Side-chain substitutions in a minibinder against a YokE-like PH domain-containing protein

The starting design is an 86-residue minibinder whose three helices lie against the strands and loops of its target, a YokE-like PH domain-containing protein. Every structure and outcome described here is predicted, and none is measured.

Target sequence: MNELLSSMKKYVDDDEKILAFVVGIFEKDNFILSYQHGVFVATTRRLLFYGKFPYYSSTFKEYSYLYIDSIDFHPYFEFTCSHETIRAKYIQKGNVERFVRAVRANMNN

Starting binder: NEEEDIKQQIAEENSPAHRRQRARSFRQLMREQRARIRQAKKNVKRAAKISGEAYRAALTILRKLQEQAVYFRQVRAQQLKDEAAQ

Folding the sequences together gives this model.
């Protein structure tokens, strides 16, 4: 089990199910010093992010499906929510297309 | 169970085609990072002509970019170990 994915599971509620995930290196708002090694997890309730970088505290973030502006996977993974843009620079694990489709499905319910 | 579903998703993404795609993507990541490091080195030289404060700030950015490059290689190395264990 990937360490990041294992760490994420403790934030997932008992009645909440993981639909899809991606693990990678993500860049926030095109700041070259904002890279995080993290995992996005789409659940039946919300979108979760857990990330860390060497010698820094871990980060946990929660995004309501209602406030996601856009999410795309081609030509590359890009996620925009409440003025924040996150791009994947490298996807380590997970099916990006399945993940984006799962998020989009929950955005439209 | 949910643990088994996650393992299945991981296994599905470990095809030879996906492995090749990740290798290409990693080479691009490192190409971009090396270019950023080259620019940061130029910025350090420029900052040294301005002030000690500008020099230290530029040097901090260069060091962080170099640390990121080391970390990216560690992430890739672990991923290759995980792929080999499949």

Binder helix 1 rests on target Ile18 and Phe21. Helix 2 runs from target Tyr90 toward Glu27 and Ile32, and helix 3 stretches from target Leu33 across Tyr35 and His37 to Lys93. Each mutant is compared with the parent sequence, the best design up to that point. All substitutions are in the binder, and target residues are marked as such.

The first mutant is I6F/S25I/Y71W. Ile6 touches target Ile18 and Phe21, Ser25 meets target Tyr90, and Tyr71 hydrogen-bonds to target His37. Owing to these substitutions, the modelled complex weakens. Phe6 and Ile25 keep the same partners, while Trp71 reaches target Tyr35 and Gln36 but loses the hydrogen bond. The salt bridge from Arg36 to target Glu27 also disappears, so the added bulk may shift the binder.

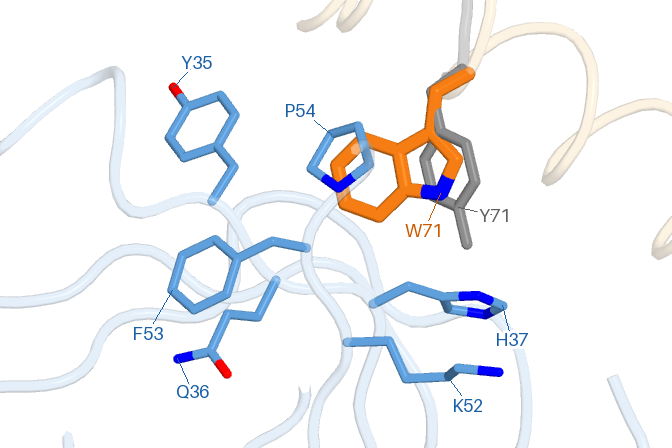
Y71W beside target Tyr35, His37 and Pro54, with the old side chain gray, the new one orange and target residues blue. Only one of the repeated predictions is pictured each time, with dashes for its possible hydrogen bonds; the text goes by what most predictions agree on, which may be fewer bonds.

L65S replaces a leucine lying against target Ile32 and Leu33. Following this substitution, the binder is expected to bind about as tightly as the parent sequence. Ser65 makes no lasting contact, which suggests that the leucine's packing contributes little. Such ties leave the parent sequence unchanged.

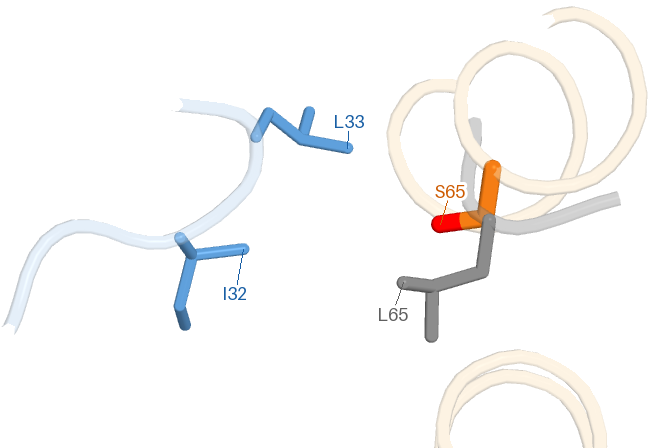
L65S beside target Ile32 and Leu33.

Q33V changes a helix 2 glutamine that only grazes target Tyr35. In the prediction, this mutant looks like an improvement. Val33 packs against that tyrosine, Leu29 gains target Ile25 and Tyr35, and Arg22 reaches target Gln92. A compact nonpolar side chain probably suits the aromatic ring better than a flexible amide and lets the helix settle. Q33V joins the parent sequence.

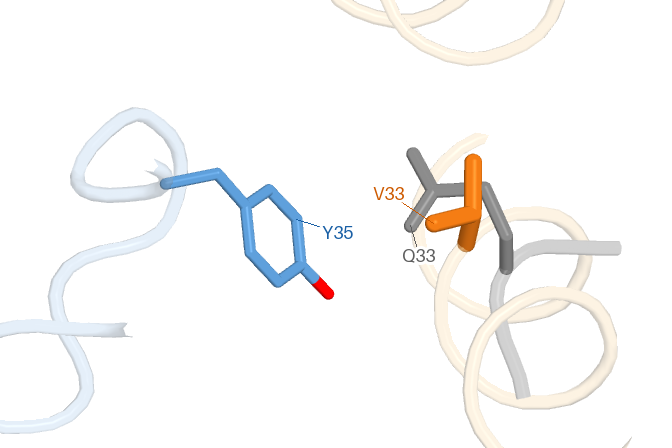
Q33V beside target Tyr35.

E67W alters a helix 3 glutamate that touches target Tyr55. Once it is made, the computed interaction is essentially preserved. Trp67 covers target Pro54 as well, but Lys64 loses its hydrogen bond to target Tyr56, and the changes may cancel.

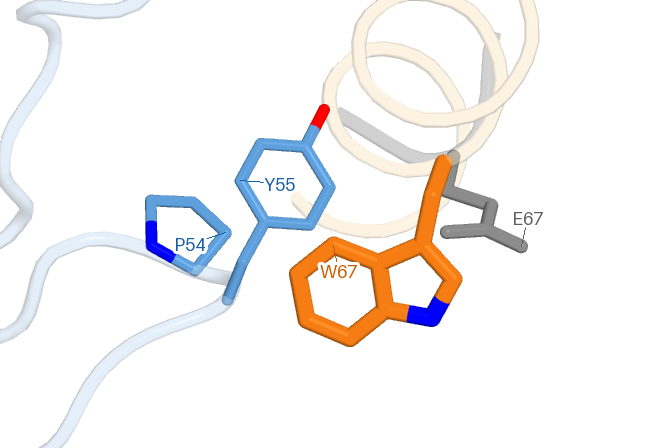
E67W beside target Pro54 and Tyr55.

In R22F/F72Y/D82E, the original Arg22 touches target Gln92, Phe72 sits on target Ile25 and Tyr35, and Asp82 forms a salt bridge with target Lys93. Owing to the three substitutions, the predicted complex weakens. Phe22 moves to target Ile91, Tyr72 and Glu82 keep their partners, and Leu29 leaves target Ile25. A hydroxyl may be costly in the nonpolar site around position 72, although the other substitutions could equally be responsible.

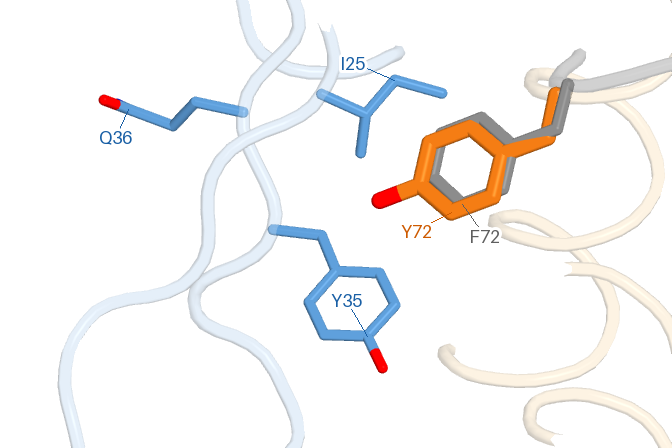
F72Y beside target Ile25, Tyr35 and Gln36.

D5P/F72Y/D82P changes Phe72 and Asp82 again, along with Asp5, which has no steady partner. Following these substitutions, the binder is predicted to bind far less tightly. Tyr72 keeps its packing and Pro5 skims the target, but the salt bridge to target Lys93 is gone and Leu29 leaves target Ile25 and Tyr35. Proline cannot donate a backbone hydrogen bond, so disruption of helices 1 and 3 is a likely contributor.

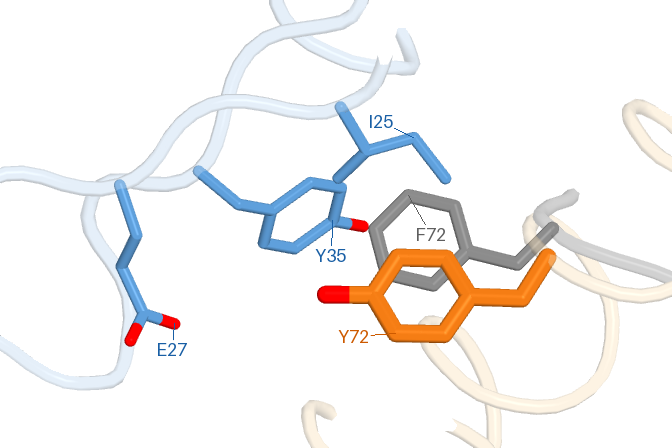
F72Y beside target Ile25, Glu27 and Tyr35.

Q9A/I10W/F26Y involves Gln9 and Ile10, both on target Phe21, and Phe26, on target Tyr90. Gln9 also bonds to the backbone of target Leu19. As modelled, this mutant looks like a wash. Ala9 and Trp10 make only glancing contacts, while Tyr26 stays on target Tyr90. The lost helix 1 contacts appear dispensable in this combination.

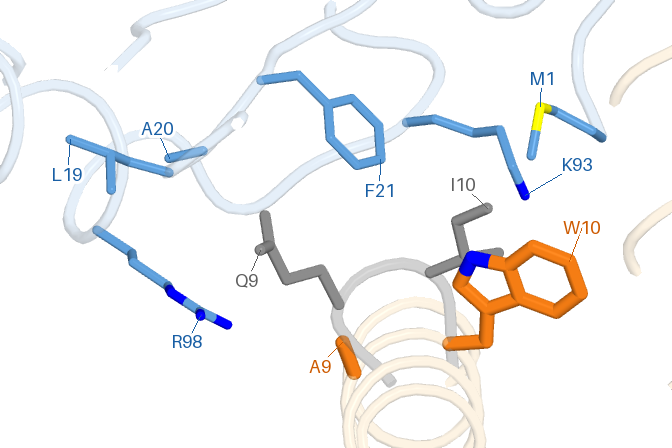
Q9A and I10W beside target Leu19, Phe21, Lys93 and Arg98.

V75Q replaces a helix 3 valine resting on target His37. Once it is made, the predicted interaction remains much as in the parent sequence. Gln75 keeps that packing and hydrogen-bonds to target Gln92, a gain perhaps offset by bonds lost at Arg36 and Lys64.

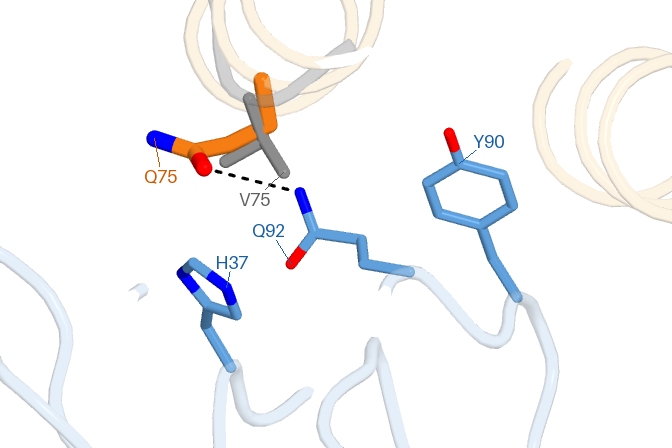
V75Q beside target His37, Tyr90 and Gln92.

I10T changes only Ile10, which lies on target Phe21. With this substitution, the modelled complex stays about as stable as before. The smaller Thr10 scarcely reaches the ring, again suggesting that little depends on this contact.

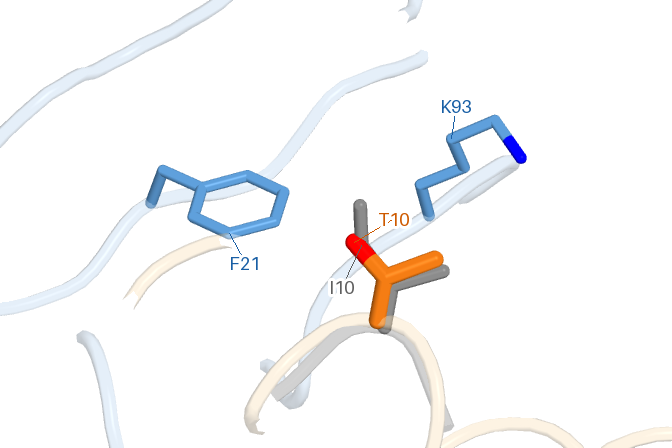
I10T beside target Phe21 and Lys93.

E2R/V75Q/Q79T combines the change at Val75 with changes at Glu2 and Gln79, which bond to the backbones of target Ile18 and Gln92, respectively. Following these substitutions, predicted binding is about as tight as before. Arg2 nearly lets go and Arg76 loses its bond to target Tyr90, but Gln75 and Thr79 both hydrogen-bond to target Gln92, which may compensate.

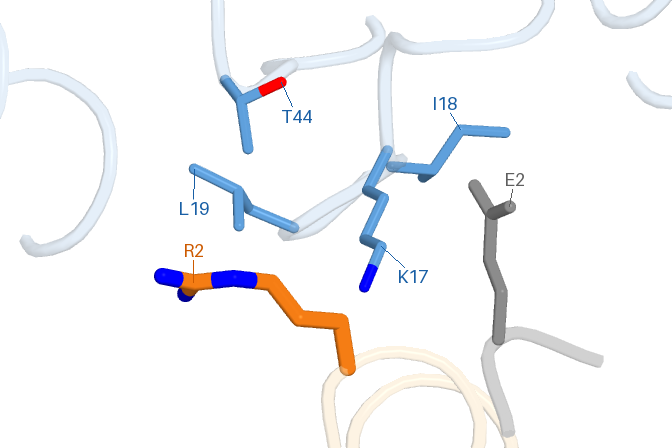
E2R beside target Lys17, Ile18 and Leu19, with the old binder laid onto the new pose.

In P16E/S25D/Y71D, Pro16 starts without a steady partner, Ser25 brushes target Tyr90, and Tyr71 engages target His37 and Pro54. The mutant looks neither better nor worse in the prediction. Glu16 remains free, Asp25 packs against target Tyr90, and Asp71 gives up target His37. New hydrogen bonds from Arg36 and Gln68 to target Ser34 and Tyr35 may make up for the missing ring.

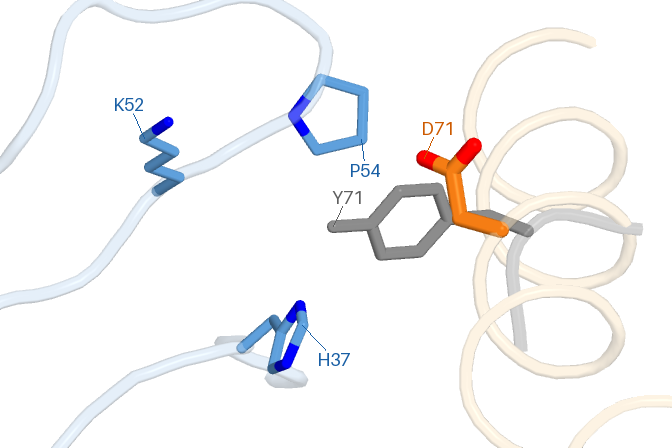
Y71D beside target His37, Lys52 and Pro54.

E12N/I61V/E67D affects Glu12, paired with target Arg98, Ile61, at the edge of target Ile32 and Leu33, and Glu67, on target Tyr55. Once these substitutions are made, the computed interaction is strengthened. Val61 settles on target Leu33, while Asn12 and Asp67 hold no steady contact. Nearby, Glu13 gains target Gly94 and Asn95. A closer fit at these two loops may outweigh the lost salt bridge, but no substitution can be credited alone. All three enter the parent sequence.

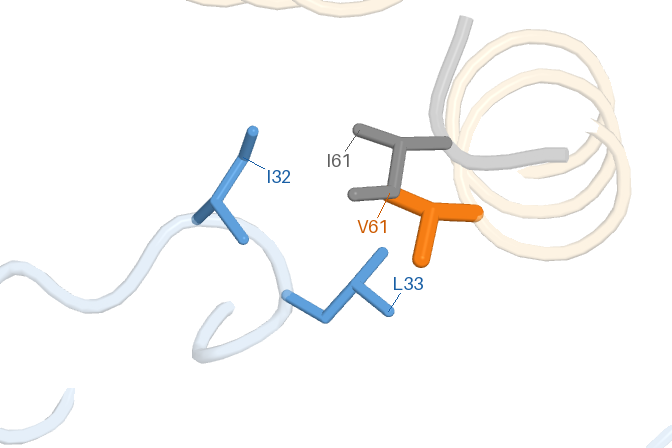
I61V beside target Ile32 and Leu33.

E2D shortens the glutamate that bonds to the backbone of target Ile18. With this substitution, the predicted complex holds together much as before. Asp2 loses the bond and only skims target Lys17 and Ile18, so the tip of helix 1 seems to supply little anchoring.

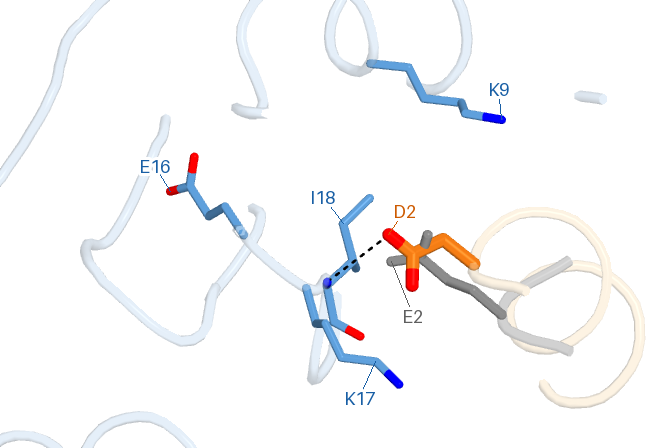
E2D beside target Lys17 and Ile18.

R36L/V75L/Q79H replaces Val75 on target His37, Gln79 on target Gln92, and Arg36, which pairs with target Glu27 and hydrogen-bonds to the target loop from Asn30 to Ile32. Following these substitutions, the binder is expected to bind far less tightly. Leu75 and His79 keep their partners and add others, but Leu36 retains only target Tyr35, and Asp82 loses its salt bridge. Leucine cannot reproduce the arginine's polar network, which is the likeliest cause, though its effect is not isolated.

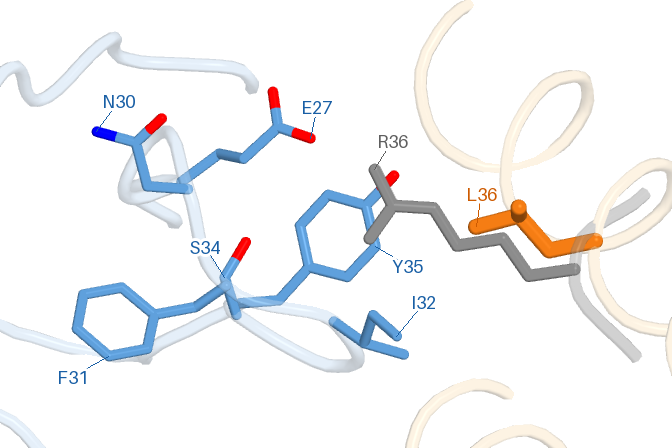
R36L beside target Glu27, Asn30, Phe31, Ile32 and Tyr35.

In I6E/E13S/K64L, Ile6 begins on target Phe21, Glu13 on target Gly94 and Asn95, and Lys64 on target Leu33 and Tyr56. By prediction, this mutant looks like an even trade. Glu6 adds a salt bridge to target Lys9, Ser13 holds only target Gly94, and Leu64 packs where the lysine did. The polar gains and losses plausibly balance.

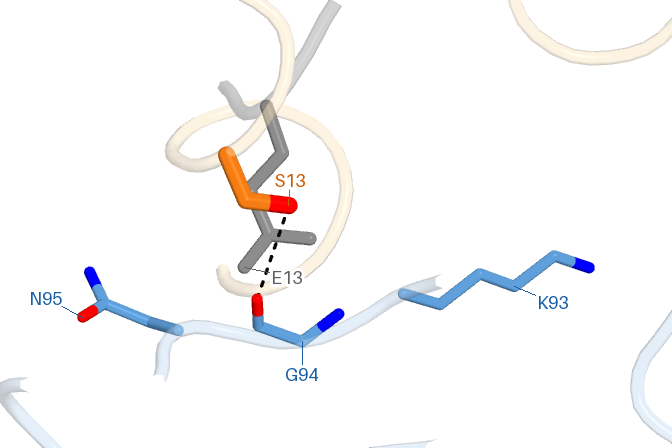
E13S beside target Lys93, Gly94 and Asn95.

E2V/K64V/Y71I changes Glu2 on target Ile18, Lys64 on target Leu33 and Tyr56, and Tyr71 on target His37, Phe53 and Pro54. Once these substitutions are made, the modelled interaction is roughly preserved. Val2 keeps its packing without the hydrogen bond, and Ile71 hardly reaches the target. Val64 meets target Leu33 and Phe53 through Tyr55, perhaps replacing some of the lost contact.

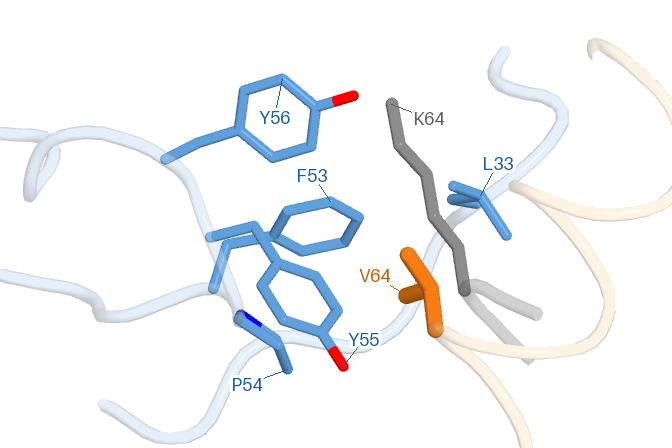
K64V beside target Leu33, Phe53, Pro54, Tyr55 and Tyr56.

E13M/E32M/R76H alters all three helices. Glu13 bonds to the backbone of target Gly94 and Asn95, Glu32 pairs with target Lys89 but lies near the like charge of target Glu27, and Arg76 hydrogen-bonds to target Tyr90. Owing to these substitutions, the predicted complex strengthens. Met13 packs among target Ile91, Lys93 and Val96, Met32 only brushes target Tyr35, and His76 keeps the arginine's contacts. New hydrophobic packing and relief of charge repulsion may both contribute. This mutant becomes the parent sequence.

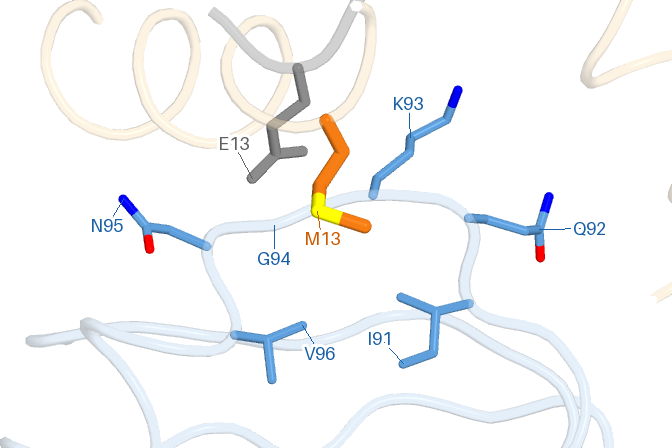
E13M beside target Ile91, Lys93, Gly94, Asn95 and Val96.

M13E/D67L/D82E changes that newly placed Met13, together with Asp67, now against target Tyr55 and bonded to target Tyr56, and Asp82, paired with target Lys93. Following these substitutions, the binder is predicted to bind less tightly. Glu13 touches only target Gly94, Leu67 loses the hydrogen bond, and Glu82 keeps the salt bridge. The result fits a role for the methionine's packing, although the accompanying substitutions may share the cost.

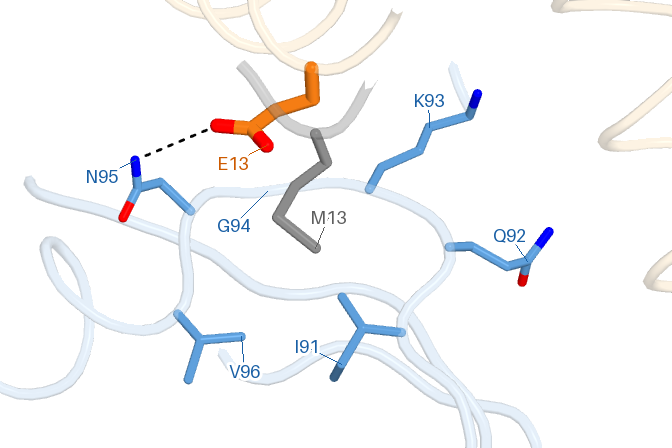
M13E beside target Ile91, Lys93, Gly94 and Val96.

The best design overall is therefore E12N/E13M/E32M/Q33V/I61V/E67D/R76H. It is predicted to be far better than the starting design, and its interface is modelled with confidence.

Final binder: NEEEDIKQQIANMNSPAHRRQRARSFRQLMRMVRARIRQAKKNVKRAAKISGEAYRAALTVLRKLQDQAVYFRQVHAQQLKDEAAQ

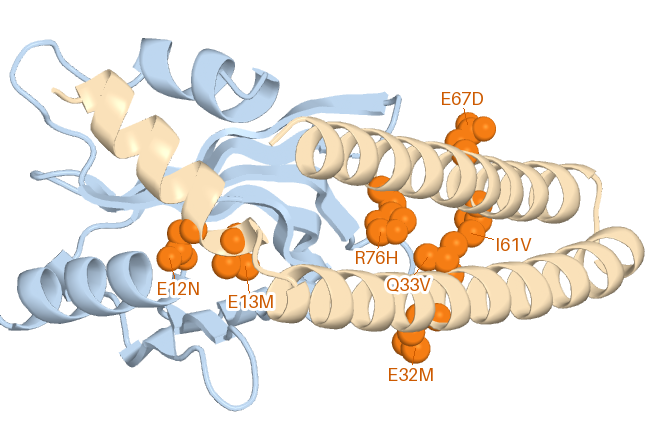
The whole final complex, with the target pale blue, the binder pale orange and the side chains that differ from the start as orange spheres.

Against this target, the predictions favor a nonpolar center, with Leu29, Val33 and Phe72 covering the patch formed by target Ile25 and Tyr35. Valine at position 33 has the clearest support, because it improves the design on its own. Methionine at position 13, against target Ile91 and Val96, an uncharged residue at 32, near target Glu27, and valine at 61, on target Leu33, are also favored, though only as parts of combinations.

Around this center, the predictions favor specific polar partners: arginine at 36 for target Glu27 and the adjoining loop, aspartate at 82 for target Lys93, and hydrogen-bonding side chains at 76 and 79 for target Tyr90 and Gln92. Binder positions 2, 10, 64, 65 and 67 are more tolerant, and an extra contact alone need not improve predicted binding. The changes to avoid, each seen only alongside others, are prolines at helical positions 5 and 82, loss of Arg36, tyrosine at 72, glutamate at 82, and added bulk at 6, 25 and 71 together.